Scientist: The target is the acetoin utilization protein AcuB from Gammaproteobacteria, with this sequence: MSLLNIMTRQVTTIGMDETLETLQHIFSRNKFHHVLVVDGTQLVGVVSDRDLLKALSPNLGTAAETMRDLATLNKKVHQVMQRELRTLPPTAGIYDAVRLFNRERVSCIPIMDESRKPVGILSWRDIMRALELQQQRKQQVASD

The starting minibinder is: MSEEEDRAIDRALRVALRIWASYGGPRMEIIQLRLDPKGRYHVLVFAEVDGEDAAIHYVVTPEDN

This is the structural model for those sequences.
Amino acid sequence: MSLLNIMTRQVTTIGMDETLETLQHIFSRNKFHHVLVVDGTQLVGVVSDRDLLKALSPNLGTAAETMRDLATLNKKVHQVMQRELRTLPPTAGIYDAVRLFNRERVSCIPIMDESRKPVGILSWRDIMRALELQQQRKQQVASD
Amino acid sequence: MSEEEDRAIDRALRVALRIWASYGGPRMEIIQLRLDPKGRYHVLVFAEVDGEDAAIHYVVTPEDN
Repeated sequence: MSLLNIMTRQVTTIGMDETLETLQHIFSRNKFHHVLVVDGTQLVGVVSDRDLLKALSPNLGTAAETMRDLATLNKKVHQVMQRELRTLPPTAGIYDAVRLFNRERVSCIPIMDESRKPVGILSWRDIMRALELQQQRKQQVASD
Repeated sequence: MSEEEDRAIDRALRVALRIWASYGGPRMEIIQLRLDPKGRYHVLVFAEVDGEDAAIHYVVTPEDN
């Protein structure tokens, strides 16, 4: 079972000097939980919706909101991103991904081709969905 | 690249899949899946419980299937 067949192929990027407001908008319009951070074409980090939530004021969008709370949206992505990149090629197997998740305690693994271009993102959810679908397929075949 | 290690990972993934199915999948996030020296699997999970984040720790033996 290769990562190419189980990874999330939609790769969304954001510039490292863009704001958390832009990042919030990206997450609000999409179902994915990680965005890759670039400097030009260079992958320099990754940021999750949880990283964003930790960085924003809890008062945003409430009656208690102040101008100081609003200013947290002007923070730059590079101020909150995870800089430690742990990546795998699309030809890697599921066991390579499990070992990396356990060893490095990362929430996602960018999938990079030979030219160091991100071609996907892998999360525990991708692994679980793939195993769930595989198990359902085995049960369907056995009942036929 | 040990076949024994791969089989141990496969057993741990089956345990993780059962936990995933029990908690409704999308509202749960597995953080860690690791084997201890006694052959037990530690599954650490973030889940949202009553609007709050919770960390849940399962310890599963290979024989429990």

All structures and binding outcomes here are computed predictions, not measurements. What does the binder mutation M28V do in the first trial?

Colleague: Predicted affinity holds steady, so the starting design remains the current lead. The binder's loop residue Met28 only grazes the target's Arg125. Valine forms a backbone hydrogen bond to that arginine, and binder Asp10 settles against target Tyr95, without a net benefit.

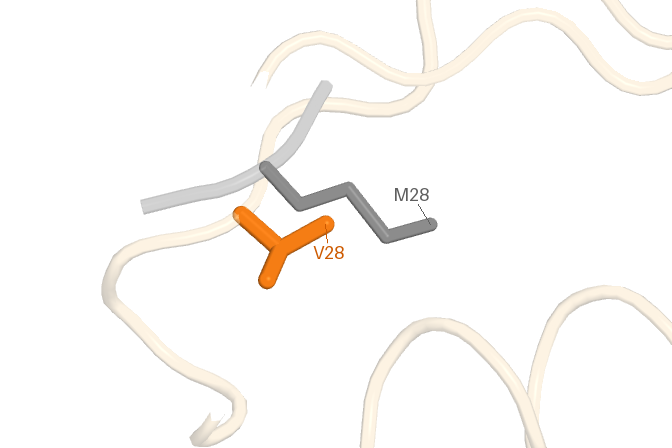
M28V, with the old side chain gray and the new one orange; target residues, blue in close-ups, are too distant to appear here. Each close-up shows one of several predicted models, with close polar atoms joined by dashes; a bond that most other predictions lack is treated as absent in the text.

Scientist: What about L17P, in the binder's first helix?

Colleague: Predicted affinity falls sharply. Leu17 rests against the target's Leu131, Glu132 and Gln135, and with proline the binder cannot be placed reliably. Proline lacks the backbone hydrogen a helix needs, so it probably distorts the helix as well as removing leucine's packing.

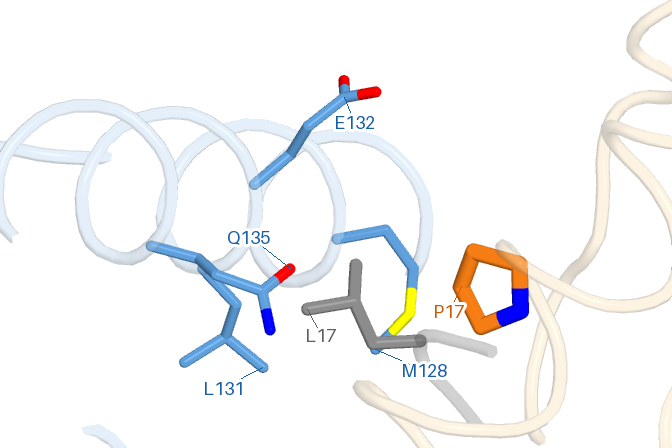
L17P laid onto the earlier design's pose, with target Met128, Leu131, Glu132 and Gln135.

Scientist: And I30E, in the first strand?

Colleague: Predicted affinity rises, making this the current lead. Isoleucine lies against the target's Trp124 and Met128, whereas glutamate forms a salt bridge with its Arg50. Binder Leu13 also picks up Trp124, so the design seems to gain a charge pair while keeping that tryptophan covered.

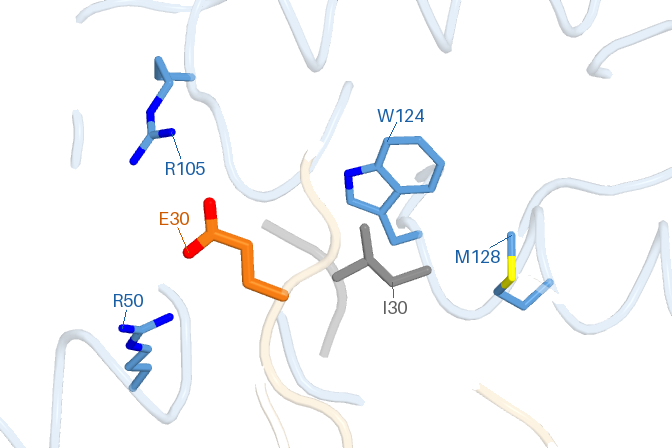
I30E, with target Arg50, Arg105, Trp124 and Met128.

Scientist: With Glu30 carried forward, how does E5H fare in the first helix?

Colleague: It lowers predicted affinity. Glu5 brushes the target's Arg99, while histidine has no lasting contact. A salt bridge between binder Glu29 and target Arg50 also disappears. That may contribute, though the contacts don't show how the two changes are linked.

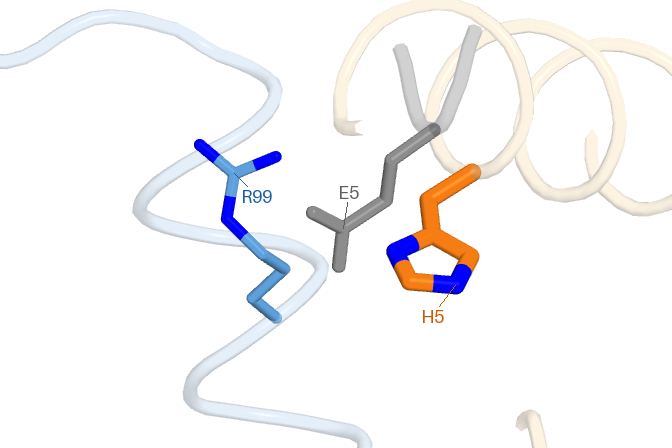
E5H, with target Arg99.

Scientist: What happens with I9E, a turn further along?

Colleague: There is a large fall in predicted affinity. Ile9 nestles among the target's Tyr95, Val98 and Arg99, and the glutamate variant has no dependable bound arrangement. Burying a charge against tyrosine and valine is probably too costly, even with an arginine nearby.

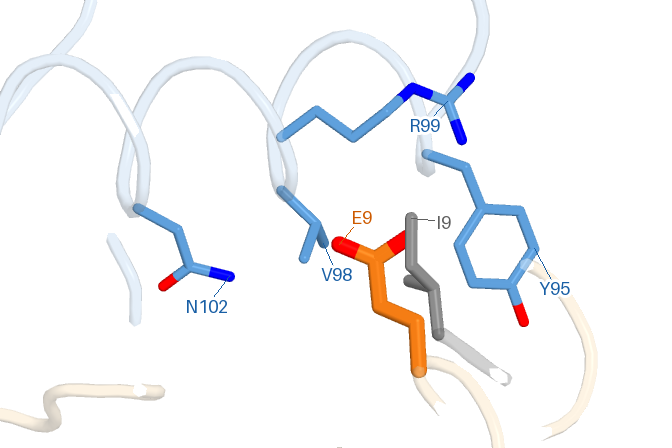
I9E, with target Tyr95, Val98, Arg99 and Asn102.

Scientist: How about W20Y, in the same helix?

Colleague: Predicted affinity is about the same, and the mutation is not kept. Trp20 touches the target's Met128 and Glu132, while tyrosine retains only Met128. Binder Ile9, Leu13 and Glu30 also lose contact with target Arg99, Trp124 and Arg50, respectively. A smaller aromatic ring appears sufficient, though why those losses cost so little is unclear.

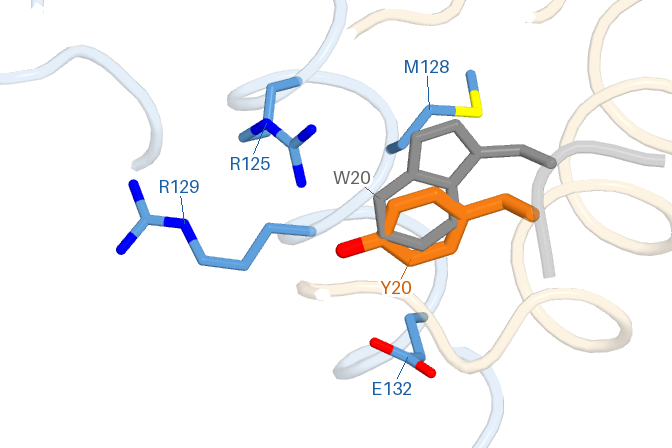
W20Y, with target Arg125, Met128, Arg129 and Glu132.

Scientist: Back at binder position 5, what does E5Q do?

Colleague: It leaves predicted affinity level, so Glu5 stays. Glutamine gives up the faint contact with target Arg99. Since it resembles glutamate in shape but is neutral, the negative charge seems dispensable here.

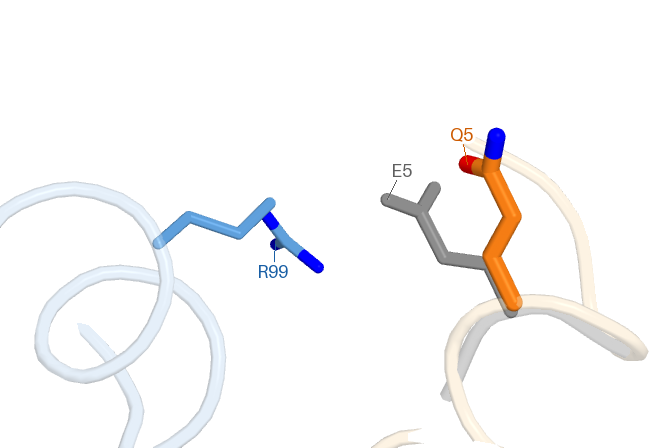
E5Q, with target Arg99.

Scientist: And G25E, in the loop after the helix?

Colleague: Predicted affinity rises sharply, and this becomes the current lead. Glycine has no stable contact, while glutamate forms a salt bridge with the target's Arg129, despite sitting near the like charge of its Glu132. Binder Leu13 gains target Tyr95, binder Arg14 hydrogen bonds to target Gln134, and binder Trp20 trades target Glu132 for Arg125.

Meanwhile, binder Met28 loses a backbone hydrogen bond to target Arg125, and binder Glu30 parts from target Arg50. A polar side chain reaching this charged patch plausibly helps, but so much shifts that no single contact can take the credit.

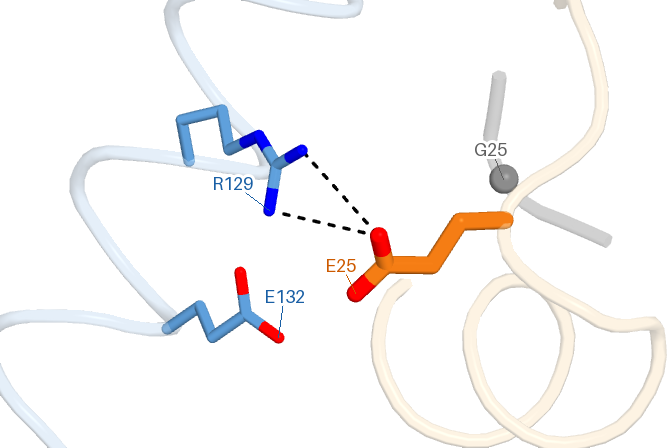
G25E, with target Arg129 and Glu132.

Scientist: What does M28V do now that the binder carries Glu25 and Glu30?

Colleague: This time predicted affinity rises, and Val28 joins the current lead. Met28 here lies against the target's Trp124, Arg125 and Met128, whereas valine touches only Trp124. Binder Arg27 gains a hydrogen bond to target His33, and binder Gln32 meets target Asn102 and bonds to its backbone. Binder Ala16 loses its packing with target Met128, and binder Glu25 its bridge to target Arg129.

The shorter side chain may let the loop and strand seat better. Its neutral result earlier suggests that the benefit depends on the surrounding residues.

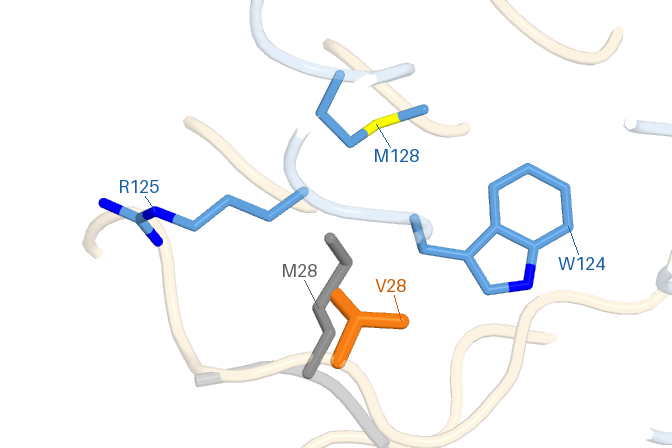
M28V, with target Trp124, Arg125 and Met128.

Scientist: Next door in the strand, how does E29D fare?

Colleague: Predicted affinity hardly moves, so Glu29 stays. Both acids form a salt bridge with the target's Arg50, although the shorter aspartate loses the packing against it, and binder Asp53 loses its own bridge to that arginine. Keeping the charge pair at position 29 may be enough.

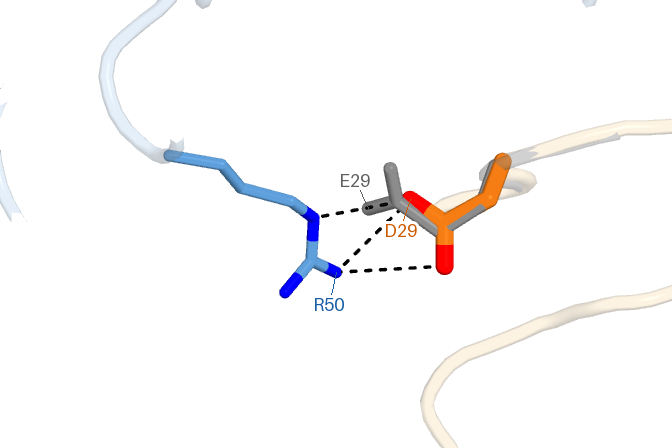
E29D, with target Arg50.

Scientist: What about A16E, in the first helix?

Colleague: Predicted affinity drops steeply. Ala16 sits just within reach of the target's Met128, and with glutamate no convincing complex emerges. A longer, charged side chain probably fits poorly beside that nonpolar surface. Even a light contact can mark a position with little freedom.

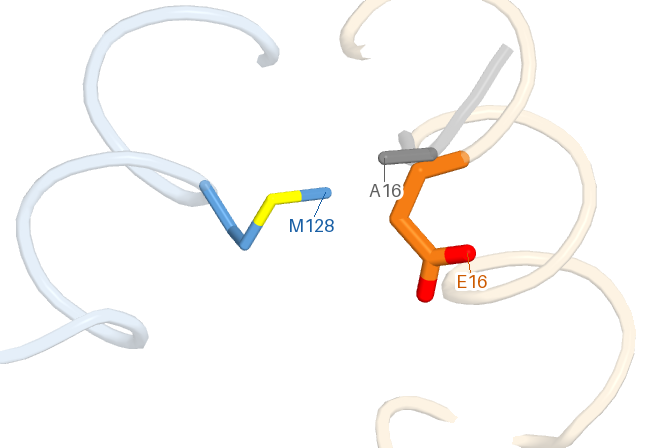
A16E, with target Met128.

Scientist: And R27Y, in the loop?

Colleague: Predicted affinity falls. Arg27 lies against the target's His33, hydrogen bonds to it and forms a salt bridge with its Asp49. Tyrosine keeps only the His33 packing. Binder Ala16 regains target Met128, but binder Val28 and Gln32 let go of target Trp124 and Asn102. Arginine's charge and hydrogen bonding likely anchor this whole stretch.

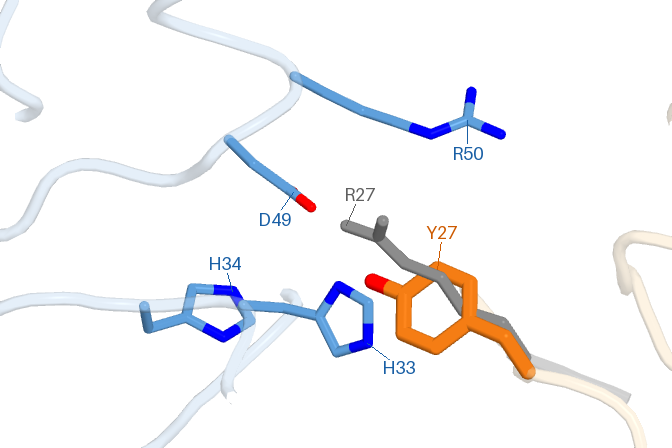
R27Y, with target His33, His34, Asp49 and Arg50.

Scientist: What comes of I31M, in the first strand?

Colleague: That trial lowers predicted affinity. Both side chains contact the target's Trp124 and Met128, but methionine loses the backbone hydrogen bond to its Asn102. Binder Gln32 and Arg14 lose bonds to the target backbone at Asn102 and Leu131, and binder Leu13 leaves target Tyr95, although binder Ala16 regains target Met128. Isoleucine's branched shape favors strands and may keep this one aligned.

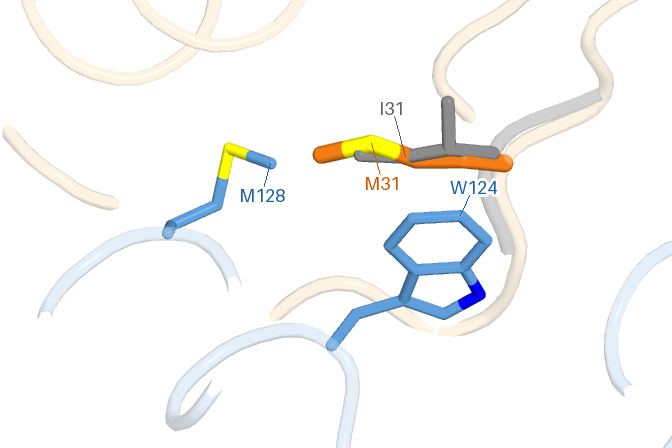
I31M, with target Trp124 and Met128.

Scientist: How does E5L compare with the current lead?

Colleague: Its predicted affinity is lower. Glu5 now forms a salt bridge with the target's Arg99, which leucine merely skims. Binder Glu25 recovers its bridge to target Arg129, but binder Arg27 and Gln32 lose hydrogen bonds to target His33 and Asn102. Given glutamine's earlier result, lost polarity may matter more than lost charge.

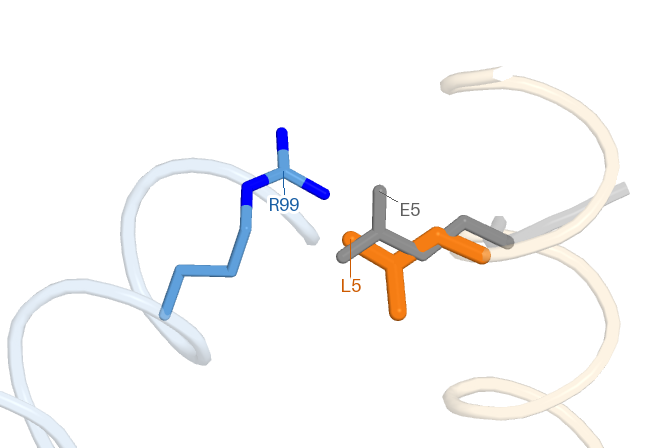
E5L, with target Arg99.

Scientist: What does E25H do in the loop?

Colleague: Predicted affinity is essentially unchanged, and Glu25 stays. Histidine replaces the like-charge encounter with target Glu132 with a hydrogen bond. Binder Ala16 and Trp20 gain contacts with target Met128 and Arg129, while binder Leu17 loses Met128 and binder Gln32 loses its bond to target Asn102. These changes may cancel, and the position apparently needn't be acidic.

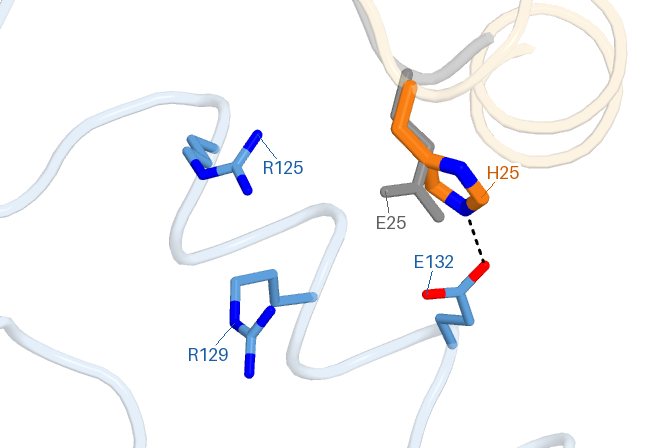
E25H, with target Arg125, Arg129 and Glu132.

Scientist: And L33V, in the first strand?

Colleague: Predicted affinity falls a long way. Both residues make the backbone hydrogen bond to the target's Asn102. Binder Gln32 loses its bond to that residue, while binder Trp20 and Glu25 gain contacts with target Arg129. The contacts don't explain so large a fall.

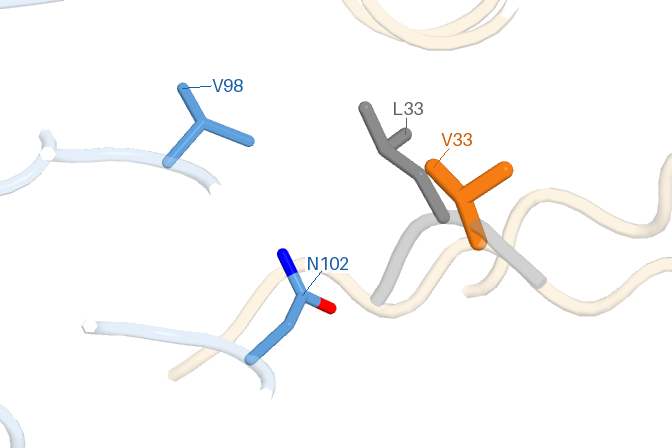
L33V, with target Val98 and Asn102.

Scientist: What about E5D in the helix?

Colleague: There is no real change in predicted affinity, so the current lead stands. The shorter aspartate only just reaches the target's Arg99 and loses the salt bridge, again suggesting that this charge pair is optional.

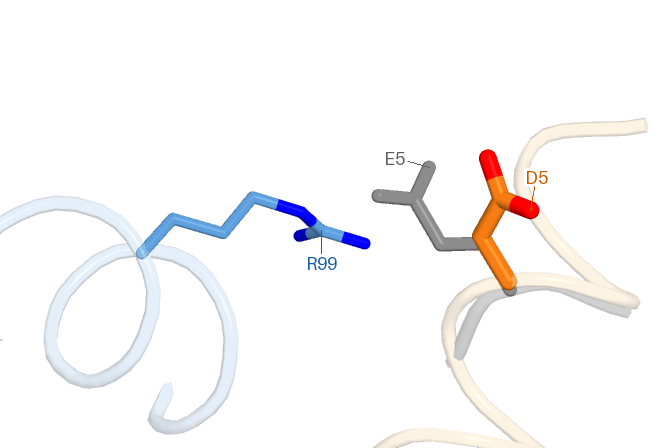
E5D, with target Arg99.

Scientist: Which design comes out best overall?

Colleague: The one carrying I30E, G25E and M28V. Its predicted affinity is far above the starting design's, and its interface is modelled with confidence. Its sequence is: MSEEEDRAIDRALRVALRIWASYGEPRVEEIQLRLDPKGRYHVLVFAEVDGEDAAIHYVVTPEDN

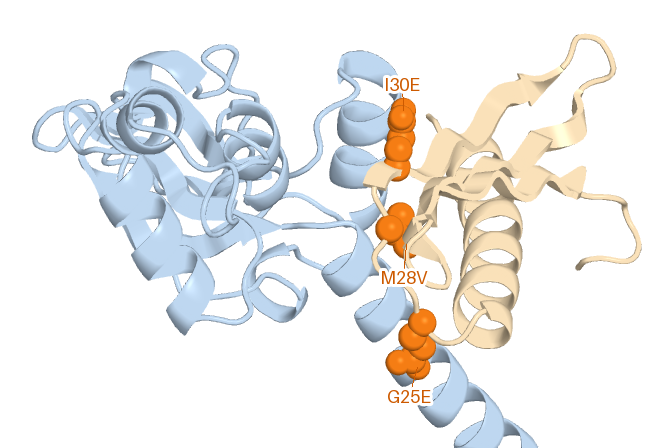
The final complex, with the target pale blue, the binder pale orange and the side chains changed by G25E, M28V and I30E as orange spheres.

Scientist: So what does this target want from a binder?

Colleague: The predictions favor a nonpolar center, with binder Ile9, Leu13, Leu17 and Ile31 covering the target's Tyr95, Val98, Trp124, Met128 and Leu131. Nearby, they favor a small residue at binder position 16, either tryptophan or tyrosine at 20, and valine at 28 once Glu25 and Glu30 are present. The binder strand from 31 to 33 hydrogen bonds to target Asn102 and does best with isoleucine at 31 and leucine at 33.

Around that center, they favor complementary charges: binder Arg27 with target Asp49, binder Glu29 and Asp53 with target Arg50, binder Asp6 with target Arg99, and binder Glu30 with target Arg105, its partner in the final design. Binder position 29 accepts either acid, 25 accepts glutamate or histidine, and 5 accepts glutamate, glutamine or aspartate.

The largest predicted losses come from glutamate at binder position 9 or 16, proline at 17 and valine at 33. The predictions also argue against tyrosine at 27, methionine at 31, and histidine or leucine at 5.